# Mutations in a nanobody against a response regulator receiver protein

## The starting design and how it sat

The target was a response regulator receiver protein from Bacteroidota, possibly one domain of a longer chain. Receiver domains typically take part in bacterial signalling by accepting a phosphoryl group on an aspartate. All structures and binding outcomes described here were computed; none was measured.

Target sequence: MKEVSILYICRNADIVDTMVRVINKTENWKGVGVQTDDQAMEIFSENNFDIILLGSGIEDASEKRLRSYFTSRCEDVIVIQHYGGGSGLLQTEILQALSQKE

The binder was a nanobody of 119 residues, numbered sequentially along the chain rather than by an antibody scheme.

Starting design: QVKLQESGGGLVQPGGSLRLSCASSVPISEFILMGWYRQAPGKQRELVAGIGKKGRTNYADSVKGRFTISRDDAKNTVFLQMNSLTTEDTAVYYCNAVLMNSKDSGRYWGQGTQVTVSS

This is the structural model for those sequences.
């Protein structure tokens, strides 16, 4: 089974802790969570990620900055906005995104 | 198994300084990120300063130029030097570490240390 590395970004620390725990429940998925754009960019520059998951509270300017930063450094990275519906929809969103990557 | 213990908090007058320490039960070289967060009453926990595995630092705008994060891998400790303190810096300060790990959250928090800036 292929390992999937996921970077989760959300301004609320408790939500980050919860979402990373949910991500890590899935076999072969490895999640890392951060709260700020600077932390996200530092982690991305030093590690490989398949998916960037943007959580709640990410400002429009930050989303544009982050998307530009990630895609300029890795064309294959998938950036997803998680719009809610709780953790129950997360797996479906990620699997759909991965299927588009072929 | 990962345990983080903060120390160095206390009461200080405005303009004063404090140095916080966060001791880790495991080598801090294993973490991909460490940082200091703070939570004032009625507010969300916010990042104050972070430090990466290779020593790159980042700071909240409100503390830039006044606070310095550093690490000492030989002592398994991360520090926060806090200068020119104001009453707006009053909060519980938490050490946080991030481990890239597939079996748990990979995020570890200390118990917190109170910093109070009062004249």
């Amino acid at each position: 089974m292929k390992e999937v590395s996921i970077l989760y970004i959300c301004r609320n620390a408790d939500i980050v802790d919860t979402m990373v725990r949910v991500i890590n429940k899935t076999e072969n998925w490895k999640g890392v969570g951060v709260q700020t754009d600077d932390q996200a960019m530092e982690i991305f520059s030093e590690n490989n990620f398949d998916i960037i998951l943007l959580g709640s509270g990410i400002e429009d300017a930050s989303e544009k900055r982050l998307r530009s930063y990630f895609t300029s450094r890795c064309e294959d990275v998938i950036v997803i906005q998680h719009y809610g519906g709780g953790s129950g929809l997360l797996q479906t969103e990620i699997l759909q995104a991965l299927s588009q990557k072929e | 198994q990962v345990k983080l213990q903060e120390s160095g908090g206390g009461l200080v007058q405005p303009g004063g300084s404090l140095r916080l320490s966060c001791a880790s039960s495991v080598p801090i070289s294993e973490f991909i990120l460490m940082g200091w967060y703070r939570q004032a009453p009625g507010k969300q926990r916010e990042l104050v300063a972070g430090i990466g595995k290779k020593g790159r630092t980042n700071y909240a705008d409100s503390v830039k130029g006044r606070f310095t994060i550093s690490r000492d891998d030989a002592k398994n400790t991360v520090f926060l030097q806090m200068n020119s303190l104001t009453t707006e810096d009053t909060a519980v300060y938490y050490c946080n570490a991030v481990l890239m790990n597939s079996k748990d959250s990979g995020r570890y928090w200390g118990q917190g240390t109170q910093v109070t800036v009062s004249s």

In the modelled complex, CDR1 residues I32 and L33 lay against the target's V32, Q39 and I43. In CDR2, R56 sat on the target's E42 and N58 on its D38, while the backbone of G52 hydrogen-bonded to E42. CDR3 supplied M100, resting on V32, N47 and F49 of the target, and R107, which formed a salt bridge with D17 and hydrogen-bonded to the backbone of G33. Framework residues Y37, L47 and W109 completed the contact. This design was the first baseline.

## N58G + S105N + R107K

This candidate, with one mutation in CDR2 and two in CDR3, was predicted to be severely damaging, and the baseline stood. The model did not settle on a reliable placement, so its new contacts cannot be read. In the baseline, N58 touched the target's D38, S105 made only light contacts, and R107 held D17 and the backbone of G33. Lysine keeps arginine's charge but offers fewer hydrogen-bonding groups, which may have contributed; the three mutations were not separated.

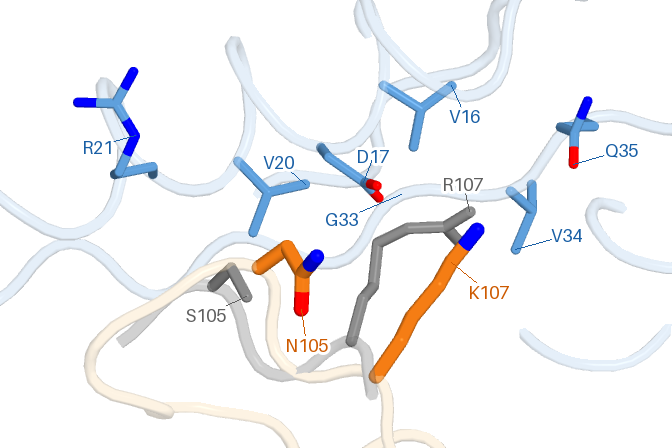
Close-up of R107K and S105N, with the old side chains in gray, the new ones in orange and target residues including D17, V20 and G33 in blue. Here and below, any dashes link polar atoms that lie close in one sampled model; the text goes by what most predictions agree on, which may be fewer bonds.

## N58R + M100V

The pair was strongly disfavored by the calculation, and the baseline was kept. N58 in CDR2 had rested on the target's D38, and M100 in CDR3 on its V32, N47 and F49. No trustworthy pose emerged for the candidate. Valine is shorter than methionine and may have filled the apolar patch less well, but the share owed to N58R is unknown.

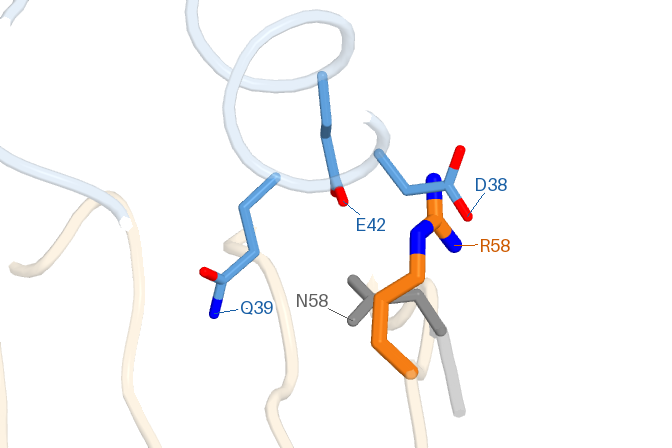
Close-up of N58R, with target residues D38, Q39 and E42.

## V98Q + S105A

Both mutations lay in CDR3, and together they were expected to give a much stronger binder. They were carried forward as the new baseline. V98 had only brushed the target's V32, whereas the side chain of Q98 hydrogen-bonded to the backbone of G33. A105 kept a light contact with N24 and gave up those of S105 with D17, V20 and R21. The whole pose also shifted: M100 reached S5, I32 reached N47 and N58 reached Q39, while L47 and the backbone of G52 lost their contacts. The polar side chain of Q98 plausibly helped by pairing with exposed backbone, though the shift and S105A may have mattered too.

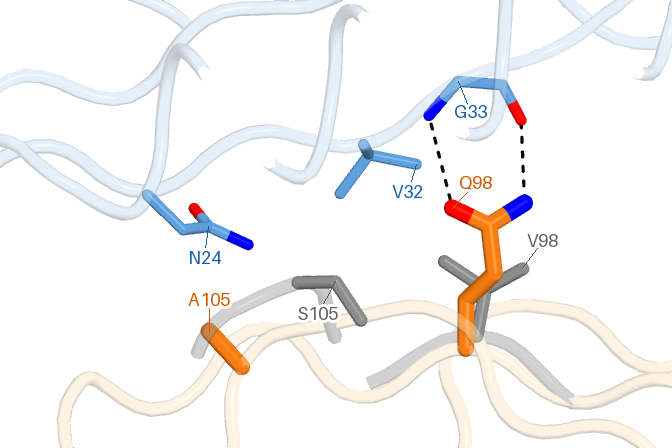
Close-up of S105A and V98Q, the old binder laid onto the new pose, with target residues N24, V32 and G33.

## G50K + N101Y + S102G

With G50K in CDR2 and the other two in CDR3, this candidate was predicted to be highly damaging, leaving the baseline unchanged. The original residues made only light contacts: G50 with the target's Q39, N101 with K30, and S102 with E3 and K30. The model found no dependable pose. Two of the mutations introduced much larger side chains, which may have been hard to accommodate, but the old contacts alone do not explain so large a loss.

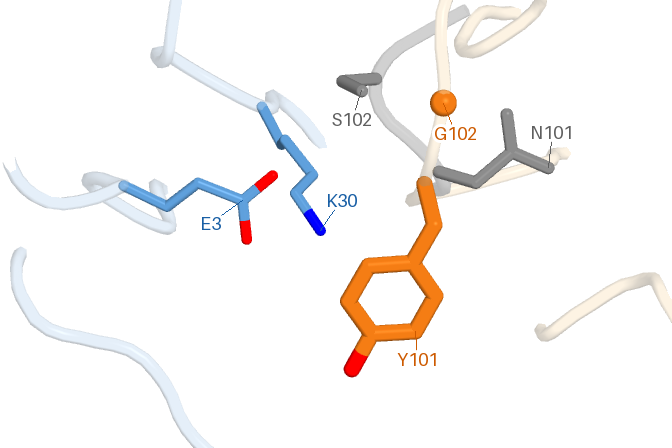
Close-up of N101Y and S102G, the variant laid onto the earlier design's pose, with target residues E3 and K30.

## K53Q + Q98L + M100S

A far weaker binder was expected from this combination of one CDR2 and two CDR3 mutations, so it was not adopted. Its placement was too uncertain to interpret. In the baseline, K53 lightly touched the target's E46, Q98 hydrogen-bonded to the backbone of G33, and M100 covered S5, K30, V32 and F49. Leucine cannot make the hydrogen bond of Q98, and serine is smaller and more polar than methionine; either change could have contributed.

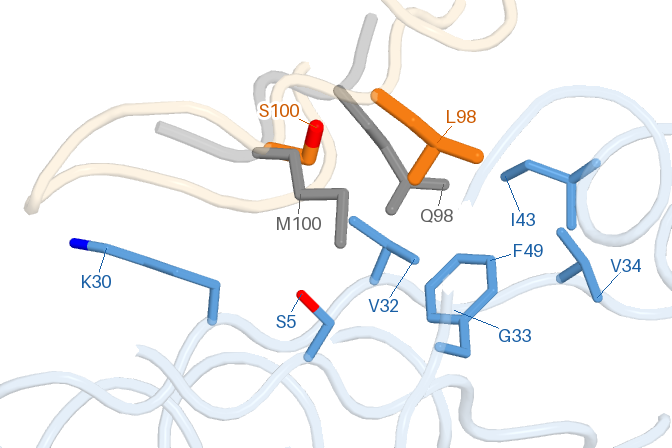
Close-up of M100S and Q98L, with target residues including S5, V32, G33 and F49.

## R56Y + G106D

This candidate was disfavored by the calculation, plainly though not drastically, and the baseline remained. In CDR2, Y56 still lay on the target's E42, as R56 had. In CDR3, D106 retained the light contacts of G106 with V20 and N24 and added one with R21. The likeliest reason is the loss of a positive charge beside acidic E42, although G106D was not tested separately.

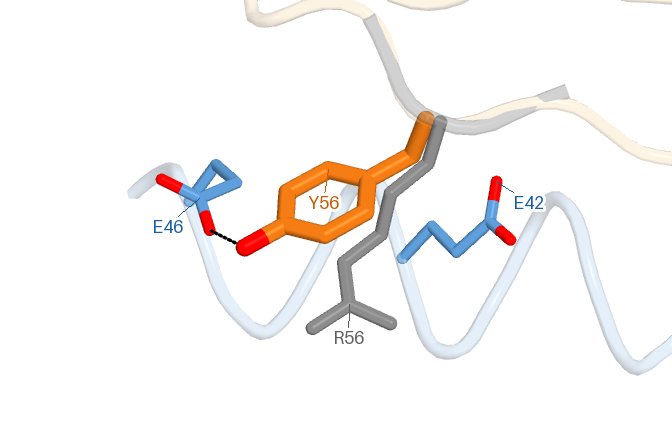
Close-up of R56Y, with target residues E42 and E46.

## S102N + G106K + R107K

Three neighboring CDR3 mutations were predicted to be very damaging together, and none was retained. S102 had made slight contact with the target's E3 and K30, and G106 with V20 and N24. R107 had bridged to D17, hydrogen-bonded to the backbone of G33 and covered V16, D17 and V20. Without a reliable pose, the new contacts are unknown. Losing arginine's hydrogen-bonding capacity may again have mattered, but the other two mutations could share the blame.

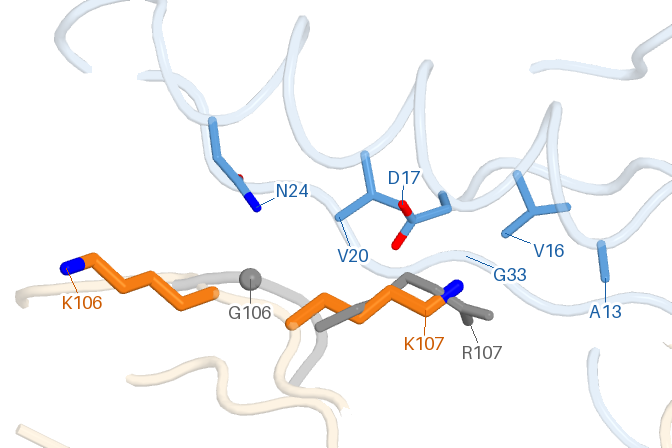
Close-up of R107K and G106K, with target residues including V16, D17, V20 and G33.

## I32H + L33P + G106S

The calculation strongly disfavored this candidate, and the baseline stayed in place. In CDR1, H32 gained a hydrogen bond to the target's E46 and a contact with E42, but lost those of I32 with V32 and N47. P33 kept Q39 and lost I43, and S106 in CDR3 touched nothing steadily. Elsewhere, M100 gave up S5, K30 and F49. The new polar contact perhaps did not repay the lost apolar ones, but the three mutations cannot be ranked.

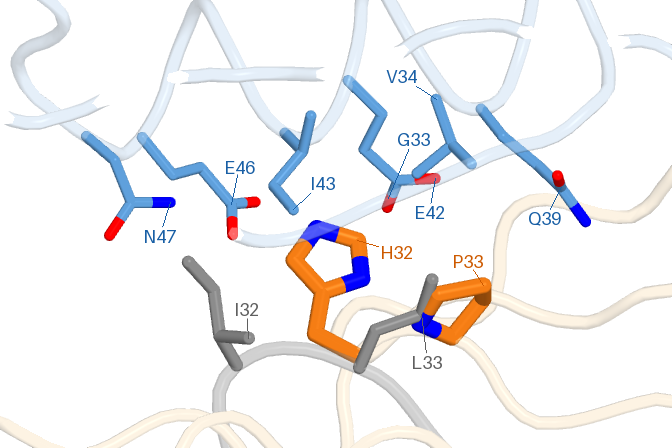
Close-up of I32H and L33P, with target residues including Q39, E42, I43 and E46.

## I32T + G52S + K53T

These CDR1 and CDR2 mutations were predicted to be tolerated, with essentially no change in binding, so the baseline was not replaced. T32 kept the target's V32 and I43 but lost N47. S52 gained a hydrogen bond to E46, T53 still grazed E46, and L47 regained Q39. The small gains and losses may simply have balanced.

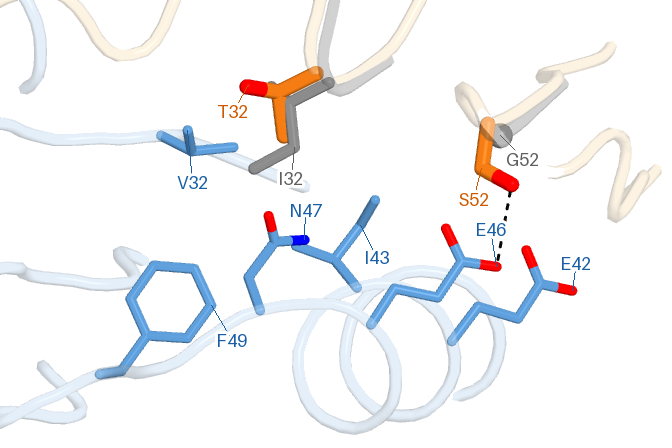
Close-up of I32T and G52S, with target residues including V32, E42, I43 and E46.

## L33V + K53I

The expected result was a much weaker binder, and the baseline held. V33 in CDR1 kept the target's I43 but lost Q39, and I53 in CDR2 lost the light touch of K53 on E46. Valine's smaller side chain may have covered less of the target. These modest changes do not fully account for the large predicted loss.

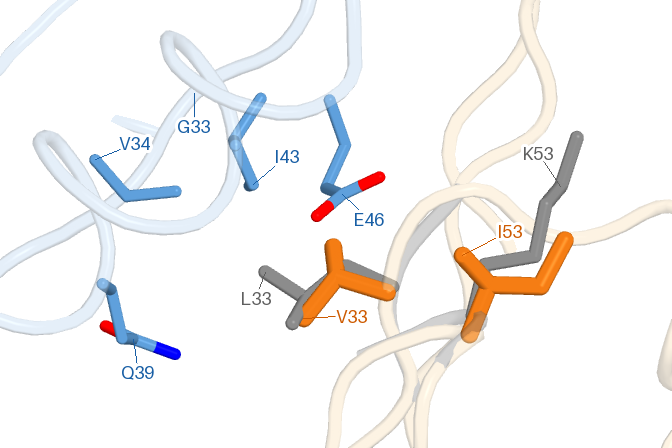
Close-up of L33V and K53I, with target residues including Q39, I43 and E46.

## I32L + G52D + A105S

This candidate was predicted to be severely damaging, and the baseline was unchanged. L32 in CDR1 kept the target's V32 but lost I43 and N47. In CDR2, D52 placed a negative charge close to E42, while in CDR3 S105 gained R21 and a backbone hydrogen bond to N24. Repulsion between D52 and E42 is a reasonable suspect, though not an isolated one.

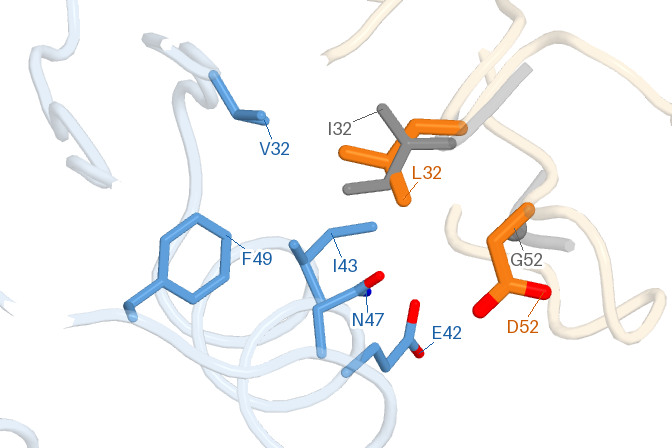
Close-up of I32L and G52D, with target residues including V32, E42 and I43.

## G52F + K53R + R56K

All three mutations lay in CDR2, and the candidate was favored by the calculation by a clear margin. It became the new baseline, with all three carried forward. G52 had only skimmed the target's E42 and E46, whereas F52 spread over Q39, E42, I43 and E46. R53 lightly touched E46 and N47, and K56 stayed on E42 with its positive charge intact. The broad contact of the large aromatic side chain probably helped, but the mutations were judged only as a set.

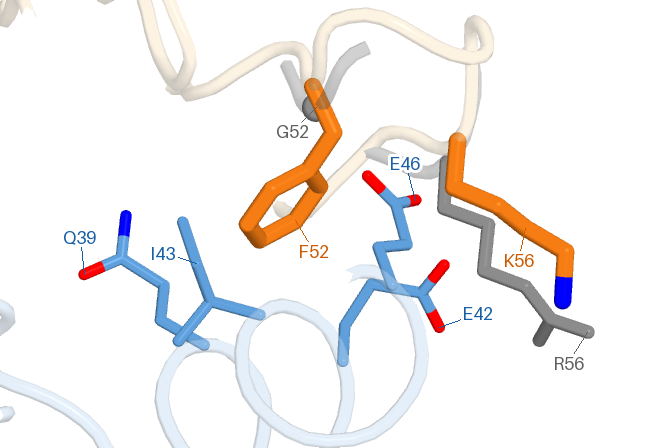
Close-up of G52F and R56K, with target residues Q39, E42, I43 and E46.

## I32Y + F52S + L99P

Against this baseline, the candidate was expected to be a far weaker binder, and it was set aside. S52 in CDR2 exchanged the wide contact of F52 for a hydrogen bond to the target's E46. Y32 in CDR1 gained K30 and N47 but lost I43, and P99 in CDR3 lost a light touch on G31. N58 gained E42, yet M100 lost V32 and F49. The smaller apolar contact fits the prediction, without identifying one responsible mutation.

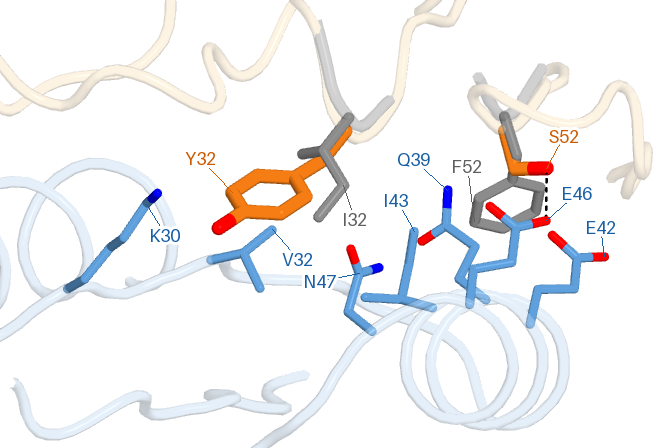
Close-up of I32Y and F52S, with target residues including K30, V32, I43 and E46.

## R53K + K54R + Q98V

This set was predicted to be damaging, to a moderate degree, and the baseline was retained. V98 in CDR3 rested on the target's V32 but lost the hydrogen bond of Q98 to the backbone of G33. In CDR2, K53 lost its light contacts, R54 stayed on E46 as K54 had, and F52 lost E46. Valine's inability to replace the hydrogen bond is a plausible cause, alongside the changes in CDR2.

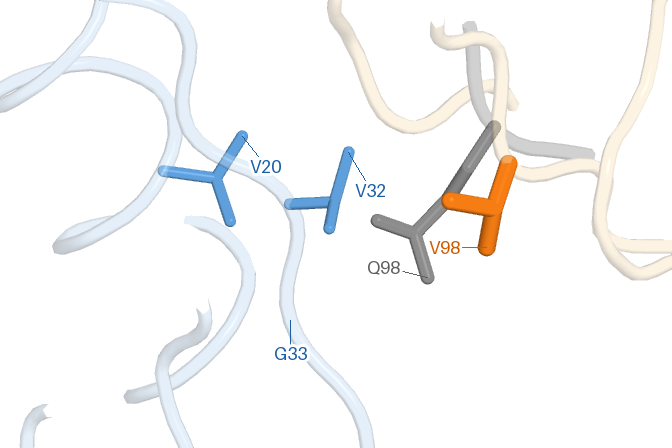
Close-up of Q98V, with target residues V20, V32 and G33.

## I32V + N101T + D104K

One CDR1 and two CDR3 mutations together were predicted to be advantageous, by a clear margin. All three were carried into the new baseline. The binder's V32 touched the target's V32, I43, E46 and N47 only lightly, T101 still grazed K30, and K104 lost the backbone hydrogen bond of D104 to N24. Elsewhere, the backbone of K54 gained a hydrogen bond to E46, Q98 gained V32 and M100 gained N47. The direct contacts do not explain the improvement; the gains elsewhere may have contributed.

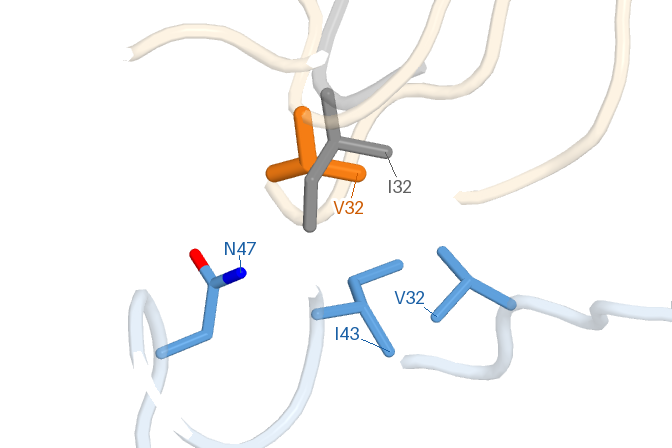
Close-up of I32V, with target residues V32, I43 and N47.

## L33S + R107K

The calculation disfavored this pair by a plain margin, and the baseline was kept. S33 in CDR1 lost the light contacts of L33 with the target's V34, Q39 and I43. In CDR3, K107 still lay on D17 and V20 but lost both the salt bridge to D17 and the hydrogen bond to the backbone of G33. Those losses offer a sensible explanation, though L33S was tested alongside them.

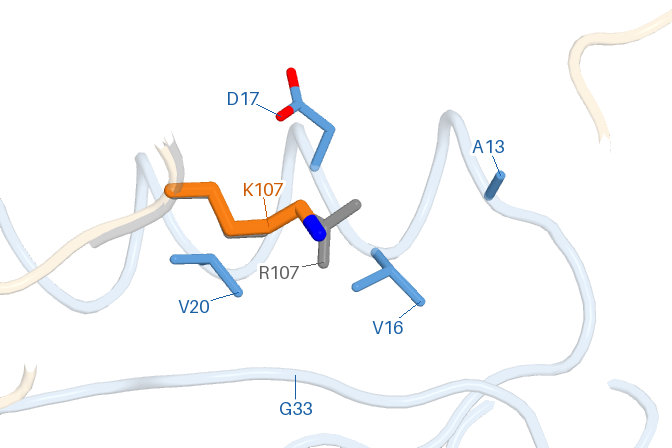
Close-up of R107K, with target residues A13, V16, D17, V20 and G33.

## The final design

The best design overall was therefore the baseline set by I32V + N101T + D104K, which also carried V98Q, S105A, G52F, K53R and R56K. It was predicted to bind far more strongly than the starting design, in a pose the model held with confidence. Whether it binds in reality is unknown.

Final design: QVKLQESGGGLVQPGGSLRLSCASSVPISEFVLMGWYRQAPGKQRELVAGIFRKGKTNYADSVKGRFTISRDDAKNTVFLQMNSLTTEDTAVYYCNAQLMTSKKAGRYWGQGTQVTVSS

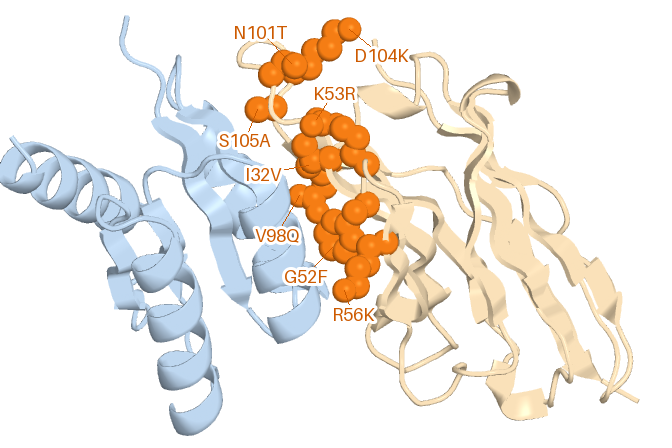
The whole final complex, with the target in pale blue, the binder in pale orange and the side chains that differ from the start as orange spheres.

## What this target wants from a binder

The predictions favored a binder that joins apolar cover to well-placed polar and positive groups. At position 107, arginine served best, reaching the target's D17 and the backbone of G33; lysine appeared only in candidates that lost, always with other mutations. Glutamine suited position 98, where leucine and valine came with predicted losses. Methionine at 100 covered V32, N47 and F49, and neither valine nor serine accompanied a gain.

Around the target's E42 and E46, the predictions favored a large aromatic side chain at 52 and a positive one at 56. Serine at 52 was tolerated before phenylalanine arrived, but aspartate, close to E42, is best avoided. Leucine was the safest choice at 33, since valine, proline and serine all appeared in weaker candidates. Position 32 accepted valine and tolerated threonine, whereas histidine, leucine and tyrosine came with losses. Glycine at 106 also seems worth keeping. Because every candidate combined mutations, these preferences remain inferences, not isolated effects.